A lysine on one of the target's helices sat in the middle of the site, where two acidic side chains and a tyrosine from the antibody met it. To one side lay a small nonpolar patch, and to the other, tyrosines and charged residues. The target was a bacterial DUF5655 domain-containing protein, and the binder an antibody Fv. All structures and binding outcomes here were predicted by computer, not measured.

Target sequence: MNNPNVDEFLSSLKTFLKNYLTQYKIDFLIKTPKSLKANIHLNEKFFIAVRYNARNGRMDFSLIQDNKRIFGYDNLKEWHYHPYKNPSEHISCDKPSTDKILYEIKKVFEAAK

Starting antibody: VH: QVQLVQSGAEVKKPGSSVKVSCKASGGSFSGSEIHWVRQAPGQGLEWIGRIFPVFDNTNYNQKFKGRATITADKSTSTAYMELSSLRSEDTAVYYCARSLLGGGRNSVYWGQGTLVTVSS VL: QIQLTQSPSSLSASVGDRVTITCSASSSVNFLYWYQQKPGKAPKAWIYYTSRLASGVPSRFSGSGSGTDYTLTISSLQPEDFATYYCQQDKDGLYTFGGGTKVEIK

Antibody residues carry H: (heavy) or L: (light), numbered sequentially along each chain, while target residues have no prefix. Each variant was compared with the parent sequence, the best design up to that point.

## Variant 1: H:Gly102→Asp and H:Gly104→Ile

In CDR-H3, H:Gly102 grazed Tyr73, Tyr81 and Glu104, while the H:Gly104 backbone hydrogen-bonded to Tyr73. Replacing both was strongly disfavored by the calculation. No reliable pose emerged. The loop may have lacked room for these side chains, though neither replacement could be blamed alone.

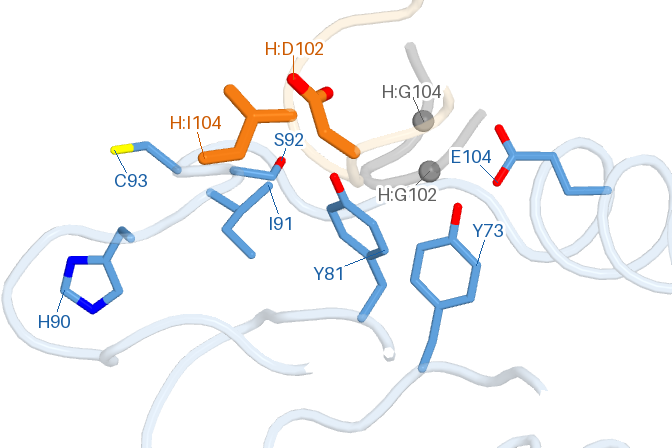
H:Gly102→Asp and H:Gly104→Ile overlaid on the parent pose near Tyr73, Tyr81 and Glu104, with old side chains gray, new ones orange and target residues blue. Throughout, dashed lines are the polar contacts of just the one model drawn; a bond that most other predictions lack is treated as absent in the text.

## Variant 2: H:Phe55→Leu

H:Phe55 in CDR-H2 rested on the helical patch of Val108, Ala111 and Ala112. With leucine, predicted affinity decreased sharply. The complex could not be modelled confidently, perhaps because the smaller side chain covered the patch poorly.

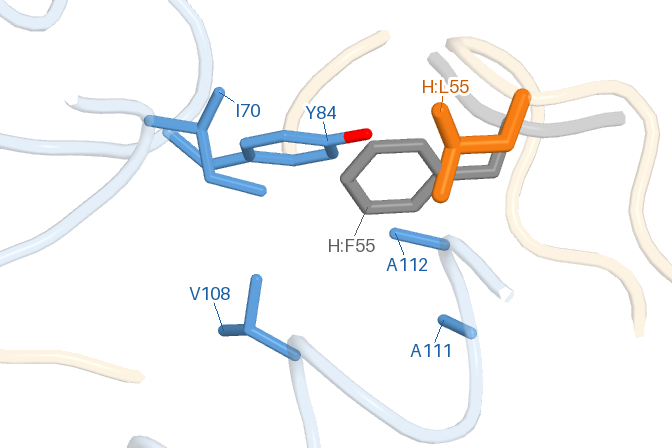
H:Phe55→Leu with Tyr84, Val108, Ala111 and Ala112.

## Variant 3: H:Arg105→Ser and L:Asp92→Glu

Both original residues formed salt bridges, H:Arg105 with Asp94 and L:Asp92 with Lys106. The variant ranked lower. Its pose was too uncertain to show whether removing one charge or extending the other was responsible.

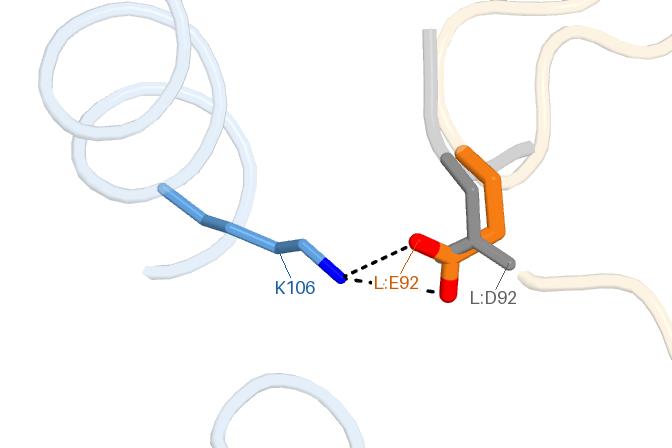
L:Asp92→Glu beside Lys106.

## Variant 4: H:Gly102→His

The glycine skimming Tyr73, Tyr81 and Glu104 was now replaced alone. Predicted binding was reduced, and no dependable pose resulted. The position probably needed glycine's small size or backbone freedom.

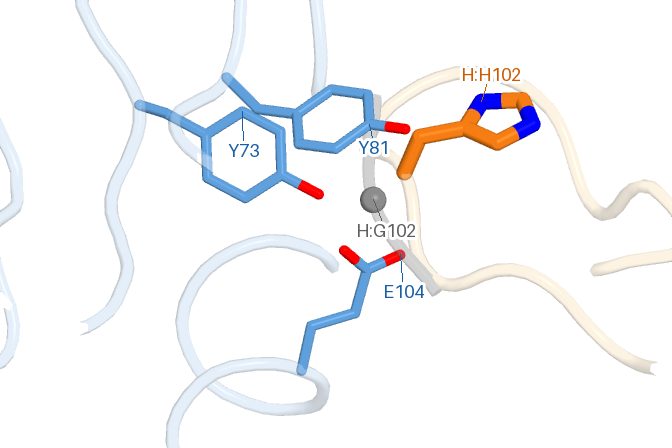
H:Gly102→His among Tyr73, Tyr81 and Glu104.

## Variant 5: H:Glu33→Tyr

H:Glu33 in CDR-H1 made a salt bridge with the central Lys107. Tyrosine was predicted to be very harmful. The binding mode became uncertain, plausibly because a bulky neutral ring could not balance the lysine's charge.

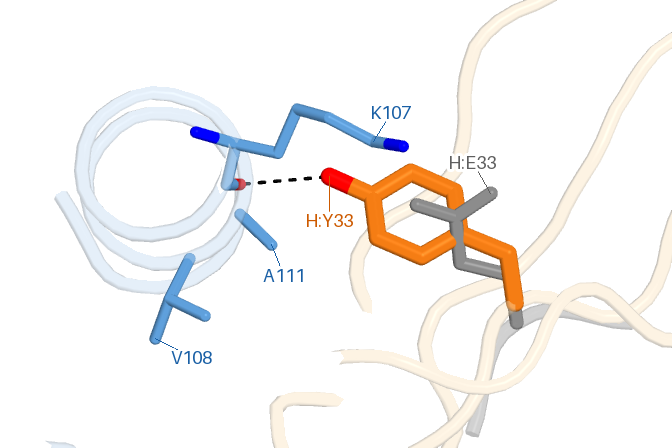
H:Glu33→Tyr near Lys107, Val108 and Ala111.

## Variant 6: H:Gly31→Phe

H:Gly31, also in CDR-H1, had no consistent target contact. The phenylalanine variant ranked higher and became the parent sequence. Its ring lay against Phe71, Tyr84 and Val108, probably burying more nonpolar surface. In CDR-H3, the H:Gly102 backbone gained a hydrogen bond to Glu104, while H:Gly103 and H:Gly104 lost theirs to Tyr73.

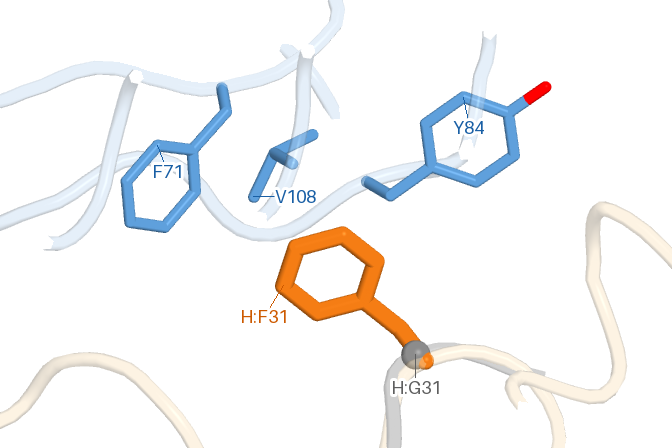
H:Gly31→Phe with Phe71, Tyr84 and Val108.

## Variant 7: H:Asn57→Thr

H:Asn57 in CDR-H2 sat against Ala111. The calculation disfavored threonine. Although it hydrogen-bonded to the Ala111 backbone, L:Tyr95 lost its bond to Lys107, which may have outweighed the gain.

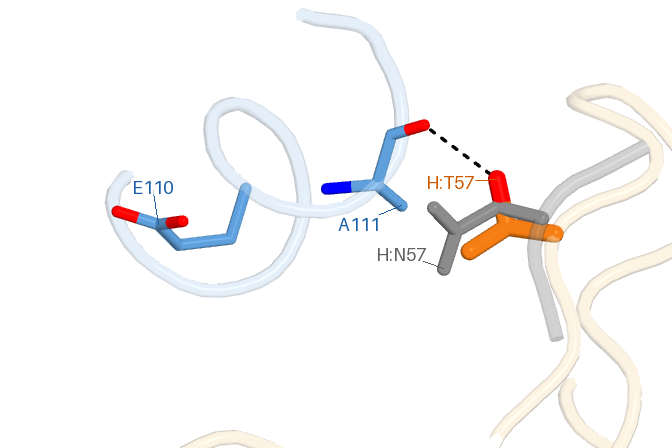
H:Asn57→Thr beside Glu110 and Ala111.

## Variant 8: H:Asn106→Ser

H:Asn106 in CDR-H3 lacked a regular partner on the target. Predicted binding was essentially unchanged. Serine found no partner either, and the parent sequence was kept.

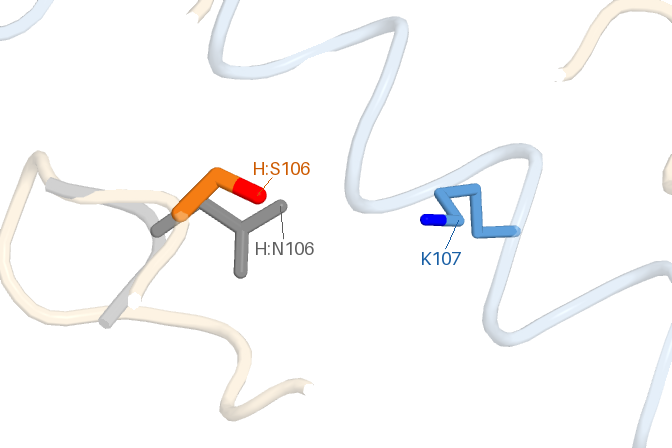
H:Asn106→Ser shown with Lys107.

## Variant 9: H:Phe55→Asp

By now H:Phe55 touched Tyr84 as well as Val108, Ala111 and Ala112. Aspartate ranked far lower, with no trustworthy pose. Burying a carboxylate on this largely nonpolar surface would likely strip away its water without compensation.

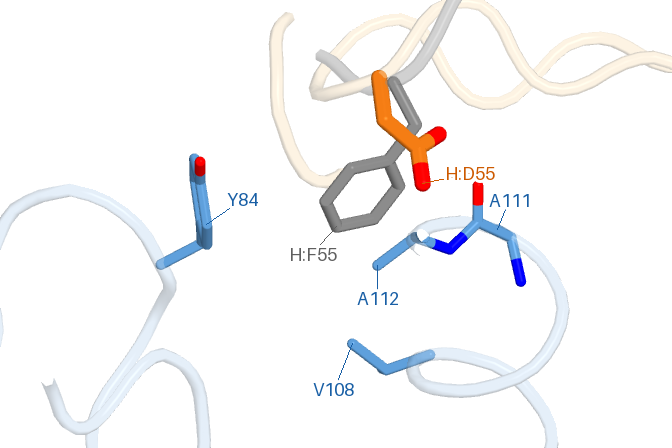
H:Phe55→Asp overlaid on the parent pose near Tyr84, Val108, Ala111 and Ala112.

## Variant 10: H:Phe52→Met

H:Phe52, another CDR-H2 ring, leaned on Ala111. Predicted affinity decreased with methionine. That contact survived and L:Phe31 gained one with Lys100, so the contacts did not explain the decline.

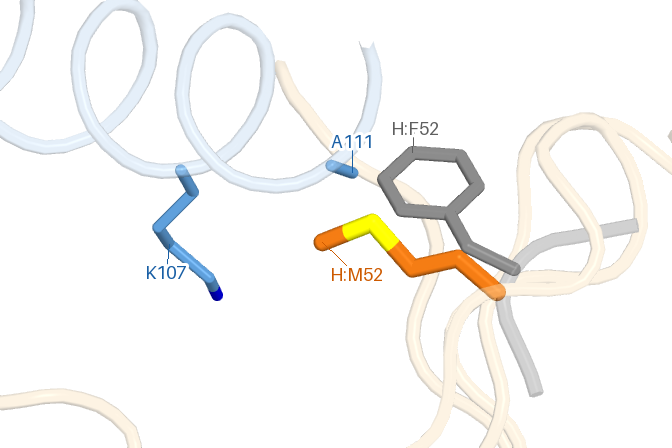
H:Phe52→Met near Lys107 and Ala111.

## Variant 11: H:Phe55→Met

A flexible nonpolar chain replaced the ring covering Tyr84, Val108, Ala111 and Ala112. This was predicted to be harmful. Methionine reached the same residues, but contacts shifted elsewhere, and L:Tyr49 lost its hydrogen bond to Glu104. A flat, rigid ring seemed to matter beyond hydrophobicity alone.

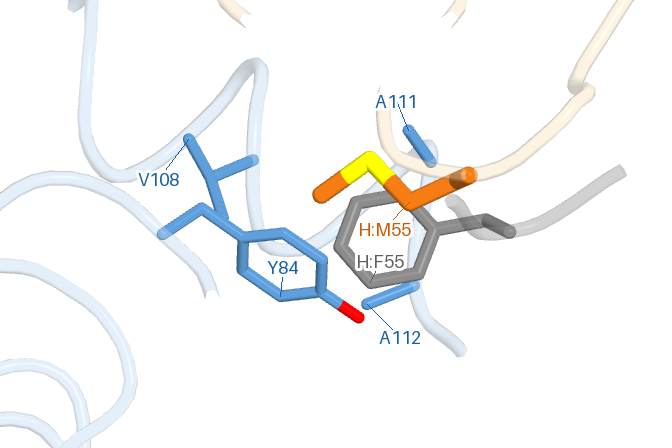
H:Phe55→Met against Tyr84, Val108, Ala111 and Ala112.

## Variant 12: H:Gly104→Ser

H:Gly104 only brushed Lys100. Serine ranked about level with the parent sequence and was not retained. It met Asp94 while H:Leu101 lost contact with Lys107, possibly an even trade.

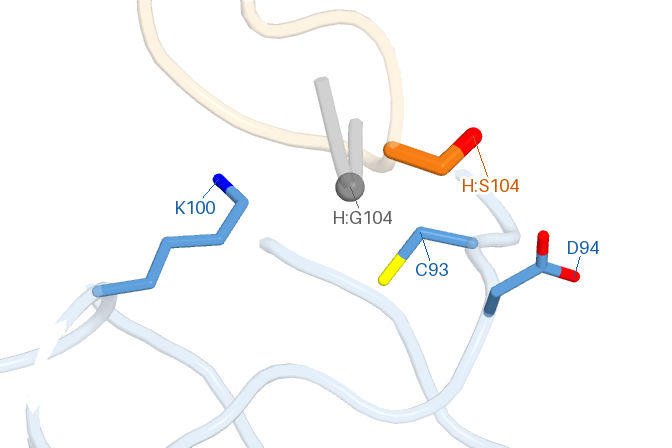
H:Gly104→Ser with Cys93, Asp94 and Lys100.

## Variant 13: H:Ser99→Glu

H:Ser99, at the start of CDR-H3, made no lasting target contact. Glutamate improved predicted binding and joined H:Phe31 in the parent sequence. The likely reason was its new salt bridge to Lys107, alongside that of H:Glu33. Heavy-chain packing also grew around Glu104, Lys107 and Val108, while the light chain lost contacts, including the bridge from L:Asp92 to Lys106.

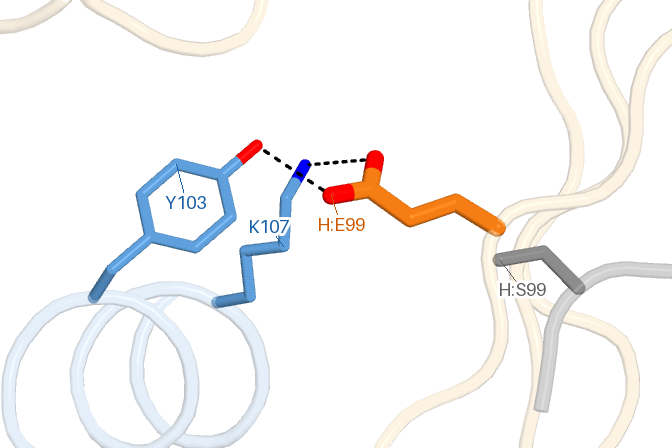
H:Ser99→Glu beside Tyr103 and Lys107.

## Variant 14: H:Phe55→Leu

Leucine was tried again in the updated parent sequence, where H:Phe55 still covered Tyr84, Val108, Ala111 and Ala112. It ranked lower, though less drastically than before. Leucine failed to reach Val108, consistent with a patch better filled by phenylalanine.

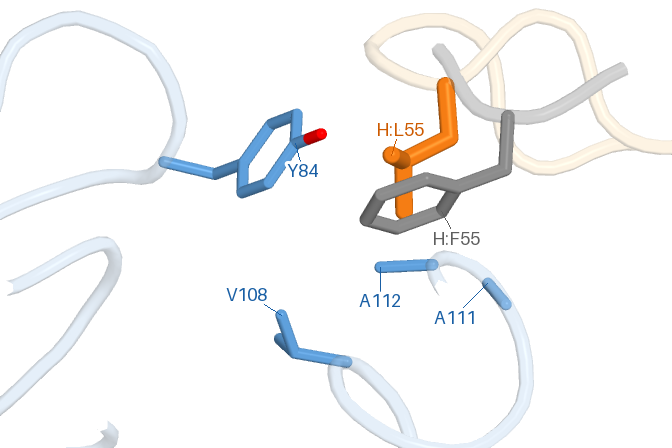
H:Phe55→Leu near Tyr84, Val108, Ala111 and Ala112.

## Variant 15: H:Gly104→Ser

H:Gly104 now lightly touched Lys100 and the loop from Cys93 to Pro96. Serine was predicted to be harmless but no help, so glycine stayed. Contact with Asp94 returned, perhaps offset by losses such as the H:Gly102 backbone bond to Lys100.

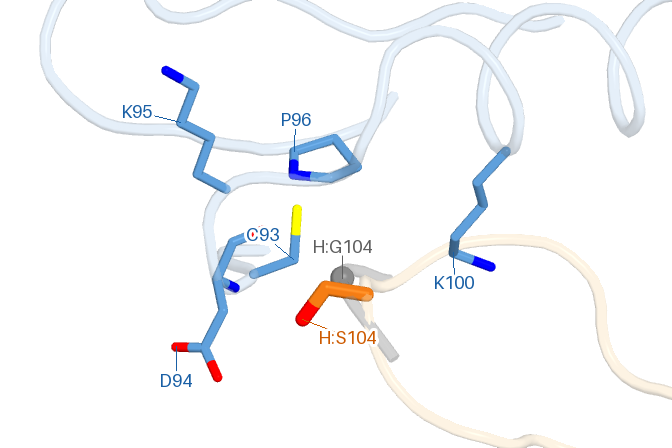
H:Gly104→Ser with Cys93 through Pro96 and Lys100.

## Variant 16: L:Phe31→Asp

L:Phe31 in CDR-L1 lay against Tyr20. The calculation had no real preference, and the parent sequence stood. Aspartate hydrogen-bonded to Asn19 and Tyr20, suggesting that polar bonds could substitute for ring packing here.

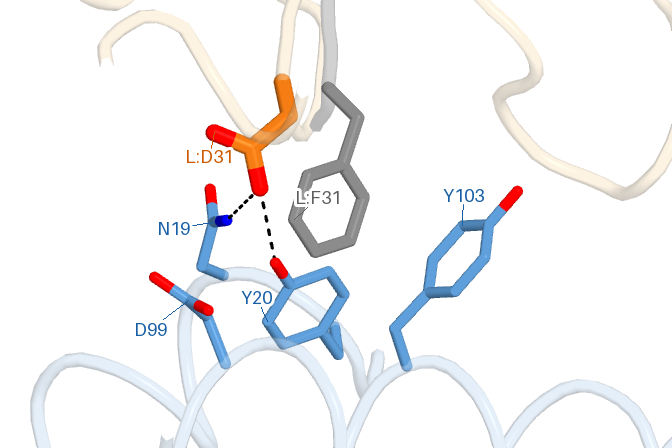
L:Phe31→Asp near Asn19, Tyr20, Asp99 and Tyr103.

## Variant 17: H:Arg105→Glu

This replacement reversed the charge of the CDR-H3 arginine paired with Asp94. Predicted affinity hardly moved, and the variant was set aside. Glutamate left two negative charges close together, so the original salt bridge had probably contributed little.

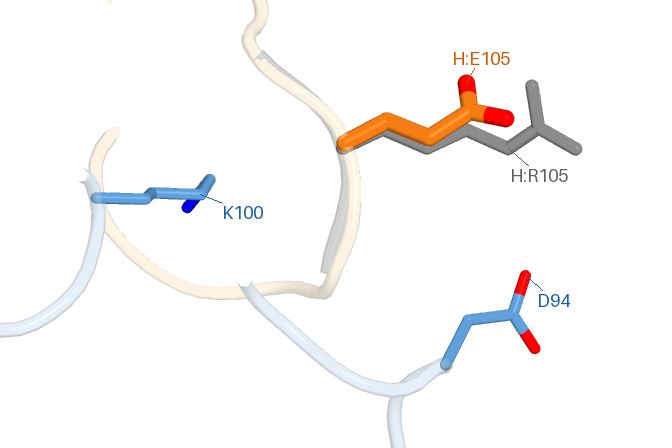
H:Arg105→Glu with Asp94 and Lys100.

## Variant 18: H:Arg105→Lys and L:Tyr33→Val

H:Arg105 bridged to Asp94, and L:Tyr33 in CDR-L1 rested on Tyr103. The pair of replacements was favored by the calculation and carried forward. Lysine only grazed Asp94 and Lys100, valine had no stable contact, and L:Tyr49 newly met Tyr20. The light chain may have settled differently, but the contacts offered no clear explanation, and neither replacement was tested alone.

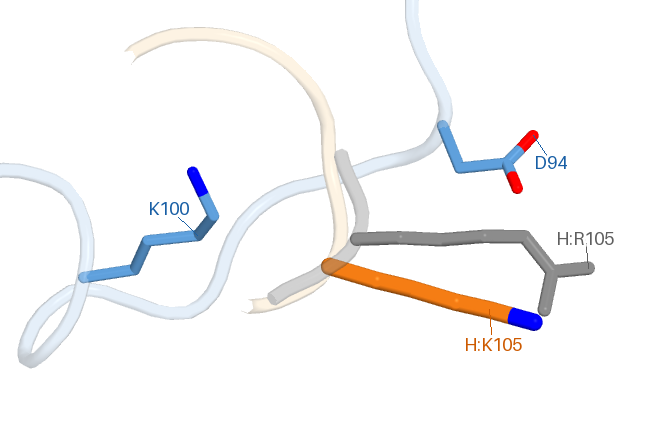
H:Arg105→Lys with Asp94 and Lys100.

## What the predictions favored

The best design combined H:Gly31→Phe, H:Ser99→Glu, H:Arg105→Lys and L:Tyr33→Val. It ranked far higher than the start, and its interface was modelled with moderate confidence.

Final sequence: VH: QVQLVQSGAEVKKPGSSVKVSCKASGGSFSFSEIHWVRQAPGQGLEWIGRIFPVFDNTNYNQKFKGRATITADKSTSTAYMELSSLRSEDTAVYYCARELLGGGKNSVYWGQGTLVTVSS VL: QIQLTQSPSSLSASVGDRVTITCSASSSVNFLVWYQQKPGKAPKAWIYYTSRLASGVPSRFSGSGSGTDYTLTISSLQPEDFATYYCQQDKDGLYTFGGGTKVEIK

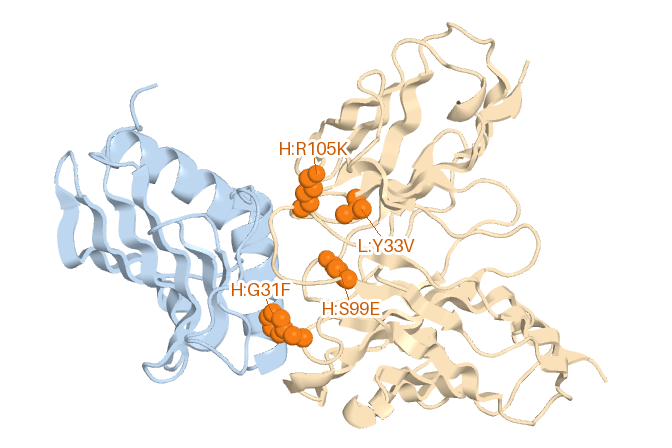
The final complex, with the target pale blue, the binder pale orange and side chains that differ from the start as orange spheres.

The predictions favored aromatic cover for the surface formed by Phe71, Tyr84, Val108, Ala111 and Ala112, supplied by H:Phe31, H:Phe52 and H:Phe55, with H:Asn57 alongside. Around Lys107 they favored two carboxylates, H:Glu33 and H:Glu99, accompanied by a hydrogen bond from L:Tyr95. In the final model, H:Gly102 and H:Gly103 bonded through their backbones to Tyr73, Lys100 and Glu104. The light chain held Tyr20, Asp99 and Tyr103, mainly through L:Phe31, L:Tyr49, L:Arg52 and L:Asp90.

The calculations argued against aliphatic or acidic replacements of H:Phe55, methionine for H:Phe52, threonine for H:Asn57, a neutral ring for H:Glu33, and added bulk at H:Gly102. They tolerated serine for H:Gly104 or H:Asn106, and an acid for L:Phe31 or H:Arg105. Charge pairing thus appeared to matter much more at the central Lys107 than at Asp94 in the nearby loop.